Stepwise changes to an antibody Fv against an Enterococcus monooxygenase

A loop glutamate, flanked by a phenylalanine and a glycine just beyond the end of a helix, marked the site where an antibody Fv was modelled on an antibiotic biosynthesis monooxygenase from Enterococcus. All structures and effects on binding described here were computed, not measured.

Target: MYIRTVAFDVRPEGKDIFYKKIAKDVASMKEFEGCLATEAWLAETKKSVTFQLVSKWQEKKHFQAWLKRPEHLQKHRDAHRAEKEGQEKPSIVLSKTSQEFSLITE

Starting Fv: VH: QITLKESGPTLVKPTQTLTLTCTFSGFSLDKPGISLSWIRQPPGKALEWLASINRYDYKVNNPSLKSRLTVTKDTSKNQVVLTMTNMDPVDTATYYCARVLKGFNGTRKMDVWGQGTLVTVSS VL: DIQMTQSPSSLSTSVGDRVTITCRASQGIINNVAWYQQKPGKAPKLLIYAASRLQSGVASRFSGSGSGTDFTFTISSLQPEDVATYFCQQTRYFPRTFGQGTKLEIK

The predicted pose of the binder on its target:
């Protein structure tokens, strides 16, 4: 069993926009066969909003298949192009941390 | 009205390759939460899940059949094709295709099945 | 692979009787169980999904319960048209697996 976590620290003014992004990602994970569970957590401070996304997959290959779906790849490519061109819009994401785990107990 | 129908040869010889086509109507495989599975049932025996394919062309095969299975889809024709190599008399079964829907809270259900096609593997 | 063990393998009862069929998963699957009815020469028909939810268009005498590893399928009052084989299926893990079936007959 493969567990993936992603934590986003977001500017407070970007909370509602990013909430919608996370909700969409959670919905698409839940529809994807091989995904066993998905949830997202929120914590707020005066300076930032943290979104913690946690997903559980039967195997790593199922997560990789979800990650490589055409819709997700296009979003990644568009963000990469904007960064390379040196004309970035103000980002609402302050930081992103990803981790992967193996399940040791059920 | 939602329908699925399996078509292909009903008699194959040992070692031949079986190709079955599932033709469906009344739904699109491009919608969220929908996939299609192949299932077989040897006469008088339990159902065995063979493979599935989703809207992103992601394929999952039963590991007990290893590389014998190939599943492809043509969404413009509303078809999914199962190819199974090196047929043997033990592969004699009724073959079904079924629509798989996302159910409640991450569960799945095979809510509509084709009528099935009996494939006999004999010399 | 998740083994689904179904009991009994066959059952003979009278019209109007309550019928109970059980299914045990070899490991926890939460509520990822579906129940199917199959009449001779016909494709399976979905009756119950998510362990306890009735599929649209299915008679209310059919029900399901359970979670984790132990699941129960019930016909509250057996009708003549309910003569069939019944299968459970787990939908949590690949490969998807089915119980071996329960053949239901009327005395």
């Amino acid at each position: 069993m493969y567990i993936r976590t992603v934590a986003f620290d977001v500017r407070p003014e970007g909370k509602d926009i990013f909430y919608k992004k996370i909700a969409k990602d959670v919905a698409s994970m839940k529809e994807f066969e091989g995904c066993l569970a998905t949830e997202a957590w929120l914590a707020e401070t005066k300076k930032s909003v943290t979104f913690q996304l946690v997903s559980k997959w039967q195997e790593k290959k199922h997560f990789q298949a979800w990650l490589k779906r055409p819709e997700h790849l296009q979003k990644h490519r568009d963000a990469h192009r904007a960064e390379k061109e040196g004309q970035e819009k103000p980002s609402i994401v302050l930081s992103k941390t990803s981790q992967e785990f193996s399940l040791i107990t059920e | 009205q939602i329908t699925l129908k399996e078509s292909g040869p009903t008699l194959v010889k040992p070692t031949q390759t079986l190709t079955l086509t599932c033709t469906f109507s009344g739904f699109s495989l491009d919608k969220p939460g929908i996939s299609l599975s192949w299932i077989r049932q040897p006469p008088g025996k339990a159902l065995e899940w063979l493979a599935s394919i989703n809207r992103y062309d992601y394929k999952v095969n039963n590991p007990s059949l290893k590389s014998r299975l190939t599943v492809t889809k043509d969404t413009s024709k509303n078809q999914v094709v199962l190819t199974m190599t090196n047929m043997d008399p033990v592969d004699t079964a009724t073959y079904y295709c079924a629509r798989v829907l996302k159910g409640f809270n991450g569960t799945r259900k095979m809510d509509v099945w084709g009528q099935g096609t009996l494939v006999t593997v004999s010399s | 692979d998740i083994q689904m063990t179904q009991s009994p393998s066959s059952l003979s009862t009278s019209v109007g009787d309550r019928v109970t069929i059980t299914c045990r998963a070899s490991q926890g699957i939460i509520n990822n169980v579906a129940w199917y009815q199959q009449k001779p020469g016909k494709a399976p028909k979905l009756l119950i999904y998510a362990a306890s939810r009735l599929q649209s268009g299915v008679a209310s005498r059919f029900s399901g319960s359970g979670s984790g590893t132990d699941f129960t399928f019930t016909i509250s009052s057996l009708q003549p048209e309910d003569v069939a084989t019944y299968f459970c299926q787990q939908t949590r893990y690949f490969p998807r697996t089915f119980g071996q079936g329960t053949k239901l007959e009327i005395k």

Residues were numbered sequentially along each chain, not by an antibody scheme. At the start, that glutamate, target E33, was contacted by both VH and VL. Each step was made on the best design so far, the incumbent, and compared with it.

Step 1 made the change VL R96→K in CDR-L3, where the arginine formed a salt bridge with target E33. It was predicted to be tolerated, with no clear gain, so the starting design remained the incumbent. Lysine kept the salt bridge, suggesting that either positive side chain could serve.

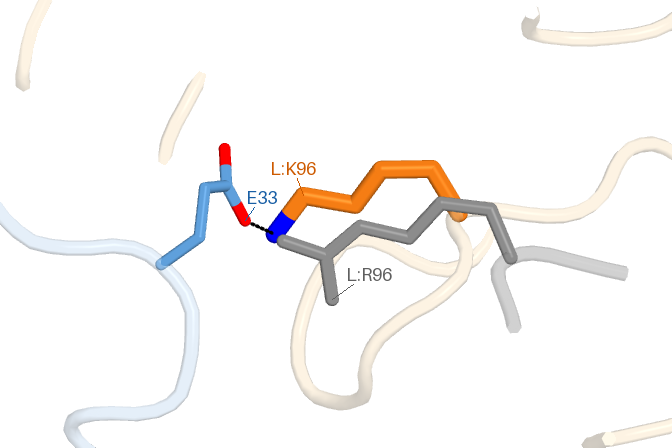
VL R96→K beside target E33, with the old side chain in gray, the new one in orange and the target in blue. The close-ups each come from a single predicted structure, whose polar contacts are dashed; the discussion ignores those that don't recur across predictions.

Step 2 combined VH G33→A and S35→R in CDR-H1. The glycine backbone had hydrogen-bonded to target E31, and the serine to target E33. Predicted affinity decreased sharply, and the Fv could no longer be placed reliably. Either larger side chain may have crowded this close approach, but their effects could not be separated.

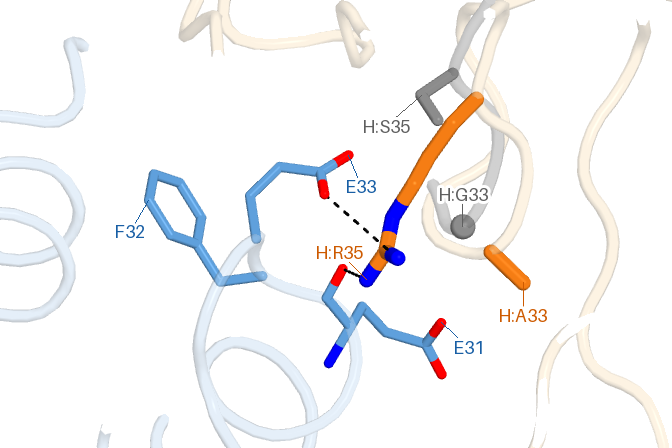
VH G33→A and S35→R near target E31, F32 and E33.

Step 3 changed the same glycine alone, as VH G33→K, at its backbone hydrogen bond to target E31. This was predicted to diminish binding greatly, and no dependable complex emerged. Although lysine could in principle pair with glutamate, both steps were consistent with a need for glycine's small size or backbone freedom.

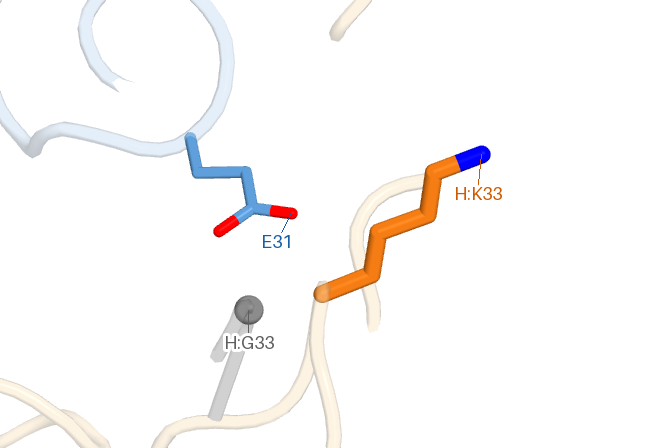
VH G33→K beside target E31.

In step 4, VH P32→H replaced the neighbouring proline, which only grazed target E31. The change was predicted to be severely damaging and left the binding geometry uncertain. With so little direct contact, the proline may have mattered by holding CDR-H1 in shape.

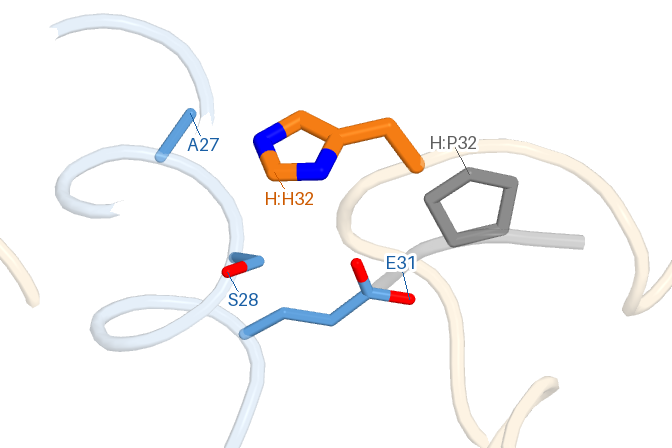
VH P32→H near target A27, S28 and E31.

Step 5 introduced VH R108→Y in CDR-H3. The arginine had hydrogen-bonded to the backbone of target K30 and E31 and rested against E33. Predicted affinity increased, and the variant became the incumbent. Tyrosine made no persistent target contact, but VH K102 gained a hydrogen bond to the backbone of target F32, and VH F104 settled against target A27. The benefit was probably indirect, through a rearranged CDR-H3.

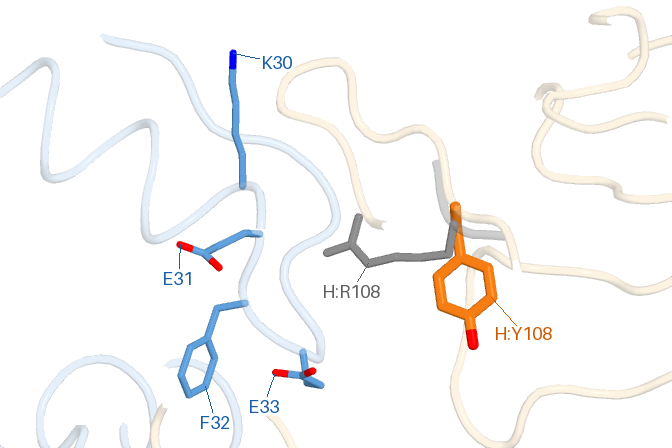
VH R108→Y near target K30, E31, F32 and E33.

Step 6 paired VH G106→L with VL R96→F. Neither old residue held a steady target contact in the incumbent, where the arginine's earlier salt bridge was absent. The pair was predicted to boost binding and was carried forward. Leucine lay against target K30, L36 and A37, while phenylalanine found no lasting partner. VH K102 also engaged target K30, including its backbone, although contacts from VH F104 to target A27 and from VL F94 to target G34 were lost. Covering a nonpolar patch with leucine was a plausible explanation, but neither change was tested alone.

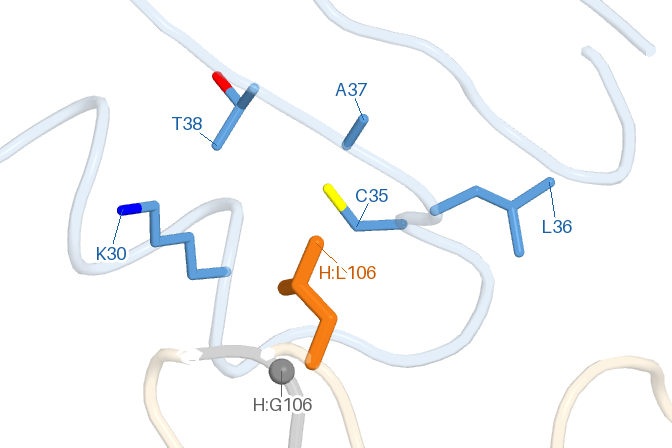
VH G106→L near target K30, C35, L36, A37 and T38.

Step 7 joined VH R55→F with VL Y93→F. The CDR-H2 arginine had formed a salt bridge with target E31, and the tyrosine had leaned on target L36 and Q58. Predicted affinity decreased, and the incumbent stood. VL F93 kept those contacts and added target M1, whereas VH F55 merely brushed target E71. VH Y108 gained a hydrogen bond to the backbone of target G34, but target E31 lost both the salt bridge and its bond to VH G33. That loss seemed the likelier cause, though the VL change could not be excluded.

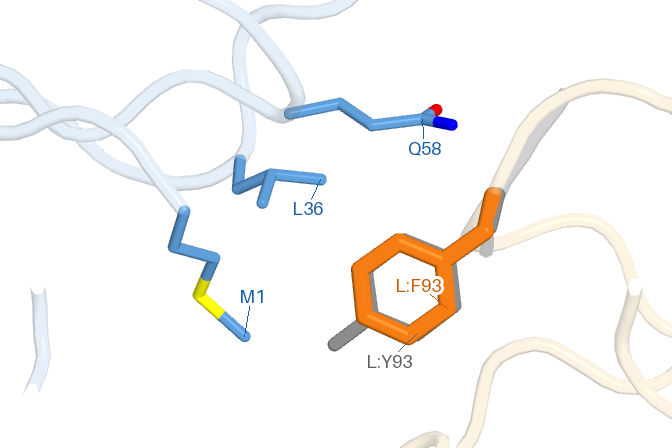
VL Y93→F near target M1, L36 and Q58.

Step 8 tried VH R55→N with VH Y58→K, replacing the same salt-bridging arginine and a tyrosine nestled against target F32, E33, H62 and A65. Together they were predicted to be highly damaging, and no trustworthy bound arrangement was found. Removing a charge pair and a broad aromatic contact at once probably left CDR-H2 with too little support.

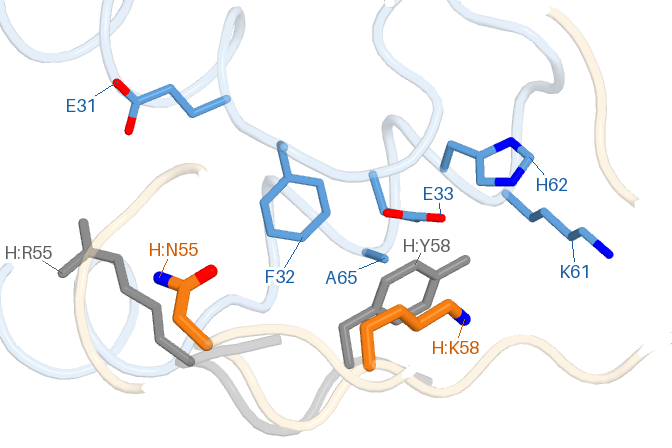
VH R55→N and Y58→K near target E31, F32, E33, K61, H62 and A65.

Step 9 made VH F104→D, at a CDR-H3 position that by then only skimmed target A27 and K30. The change was predicted to be advantageous and entered the incumbent. Aspartate made only glancing contact with K30, so the contacts did not explain the gain. A negative charge near that lysine, or removal of an exposed hydrophobic ring, may have helped.

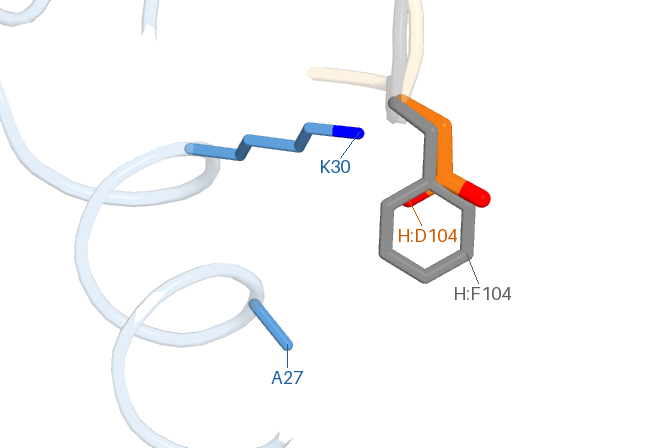
VH F104→D near target A27 and K30.

In step 10, VH L106→R replaced the leucine lying against target K30, L36 and A37. A large decrease in predicted affinity followed, with no reliable placement of the Fv. Arginine probably suited this nonpolar patch poorly, and its charge may have been repelled by K30.

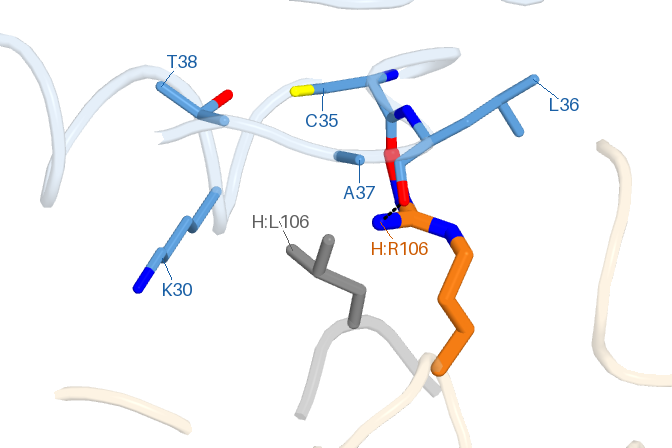
VH L106→R near target K30, C35, L36, A37 and T38.

Step 11 restored a starting residue through VH Y108→R, where the tyrosine lightly touched target F32, E33 and G34. The reversal was predicted to diminish binding, so tyrosine stayed. Arginine only brushed E33 and G34 and did not recover its original hydrogen bonds. As in step 5, tyrosine appeared to act through the loop's conformation more than through direct contact.

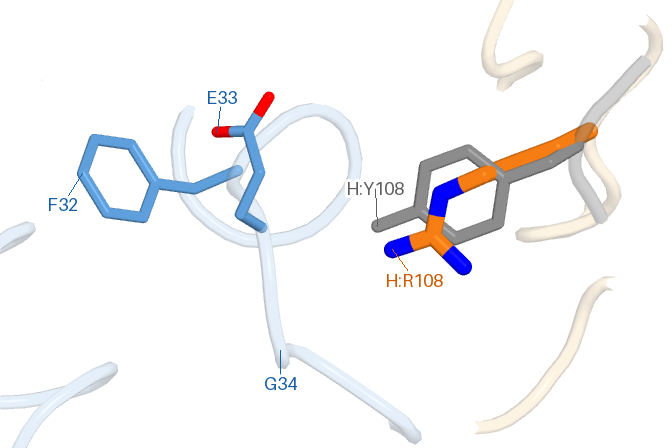
VH Y108→R near target F32, E33 and G34.

Step 12 shortened two CDR-H1 side chains with VH I34→V and VH L36→V. Neither had been in steady contact with the target. Predicted affinity decreased steeply, and the complex became ill defined. These residues probably supported the loop from within the VH domain, where even a conservative trim could disturb packing, though the share of each was unknown.

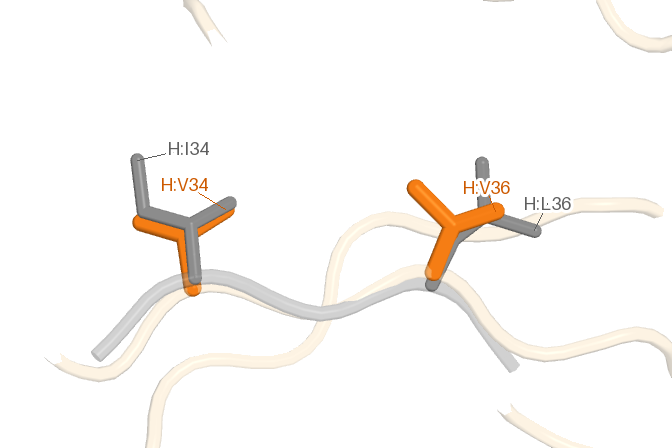
VH I34→V and L36→V, with no target residue close enough to be drawn.

Step 13 lengthened a CDR-H2 side chain with VH V60→L, where valine rested against target E33. This was predicted to be strongly damaging. Leucine still touched E33, and VH Y56 even gained a hydrogen bond to target E31, so the contacts left the decrease unexplained. The extra bulk may have strained a snug fit.

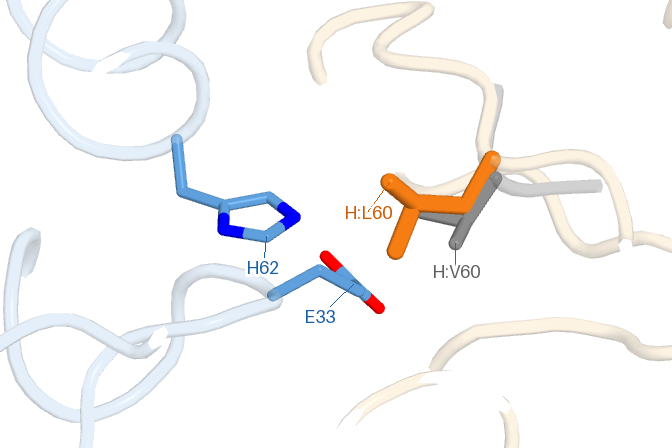
VH V60→L near target E33 and H62.

Step 14 introduced VH Y56→E, replacing a ring that sat against target F32, R69 and P70. The change was predicted to diminish binding markedly, and no convincing complex was obtained. Any attraction between glutamate and R69 apparently could not replace aromatic packing, and nearby target E31 and E71 may have repelled the new charge.

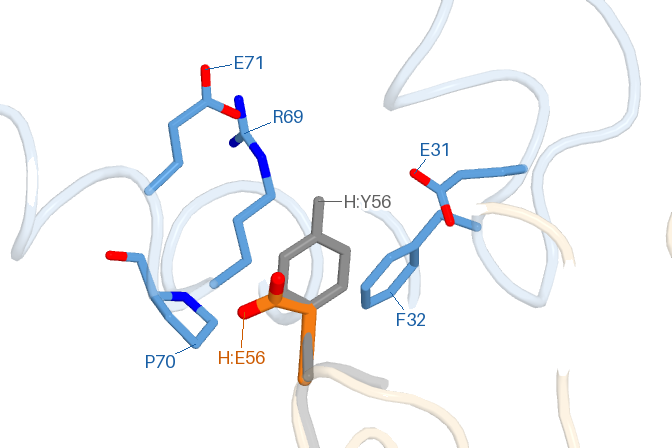
VH Y56→E laid onto the incumbent's pose, near target E31, F32, R69, P70 and E71.

Step 15 reversed a charge in CDR-L3 with VL R92→D, where arginine lay along target L36. Predicted affinity decreased greatly, and the Fv's position was again uncertain. Aspartate was probably too short to preserve that contact and may have been unfavorable near target E106.

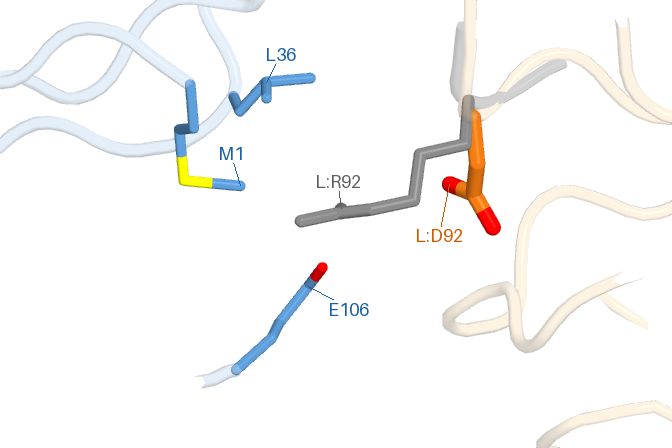
VL R92→D laid onto the incumbent's pose, near target M1, L36 and E106.

The best design overall was the incumbent from step 9, carrying VH F104→D, G106→L and R108→Y together with VL R96→F. It was predicted to bind far better than the starting Fv, with moderate confidence in the modelled interface.

Final Fv: VH: QITLKESGPTLVKPTQTLTLTCTFSGFSLDKPGISLSWIRQPPGKALEWLASINRYDYKVNNPSLKSRLTVTKDTSKNQVVLTMTNMDPVDTATYYCARVLKGDNLTYKMDVWGQGTLVTVSS VL: DIQMTQSPSSLSTSVGDRVTITCRASQGIINNVAWYQQKPGKAPKLLIYAASRLQSGVASRFSGSGSGTDFTFTISSLQPEDVATYFCQQTRYFPFTFGQGTKLEIK

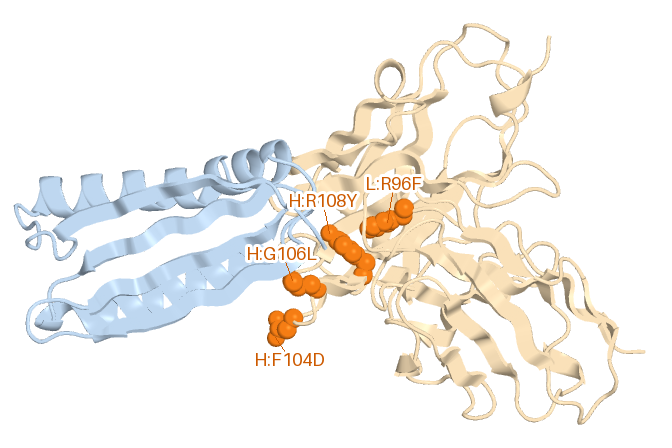
The whole final complex, with the target in pale blue, the Fv in pale orange and the side chains that differ from the start as orange spheres.

Taken together, the predictions favored a binder that met the target stretch from K30 to A37 with both polar and nonpolar partners. Target E31 was held by the VH G33 backbone and the positive VH R55, and target E33 by a hydrogen bond from VH N54 and the compact VH V60. VH K102 hydrogen-bonded to the backbone of target K30, F32 and C35. The aromatic VH Y56 and Y58 covered target F32 and its surroundings, while hydrophobic VH L106, long VL R92 and aromatic VL Y93 gathered around target L36. VL F94 touched target E33 and bonded through its backbone to Q58.

At the margins, the predictions preferred aspartate to phenylalanine at VH 104 and tyrosine to arginine at VH 108. They disfavored designs that added bulk at VH 33 or 60, gave up the salt bridge to target E31, put charges in place of VH Y56, Y58 or L106, or made VL 92 acidic. They also favored leaving CDR-H1 intact, even at positions that hardly met the target.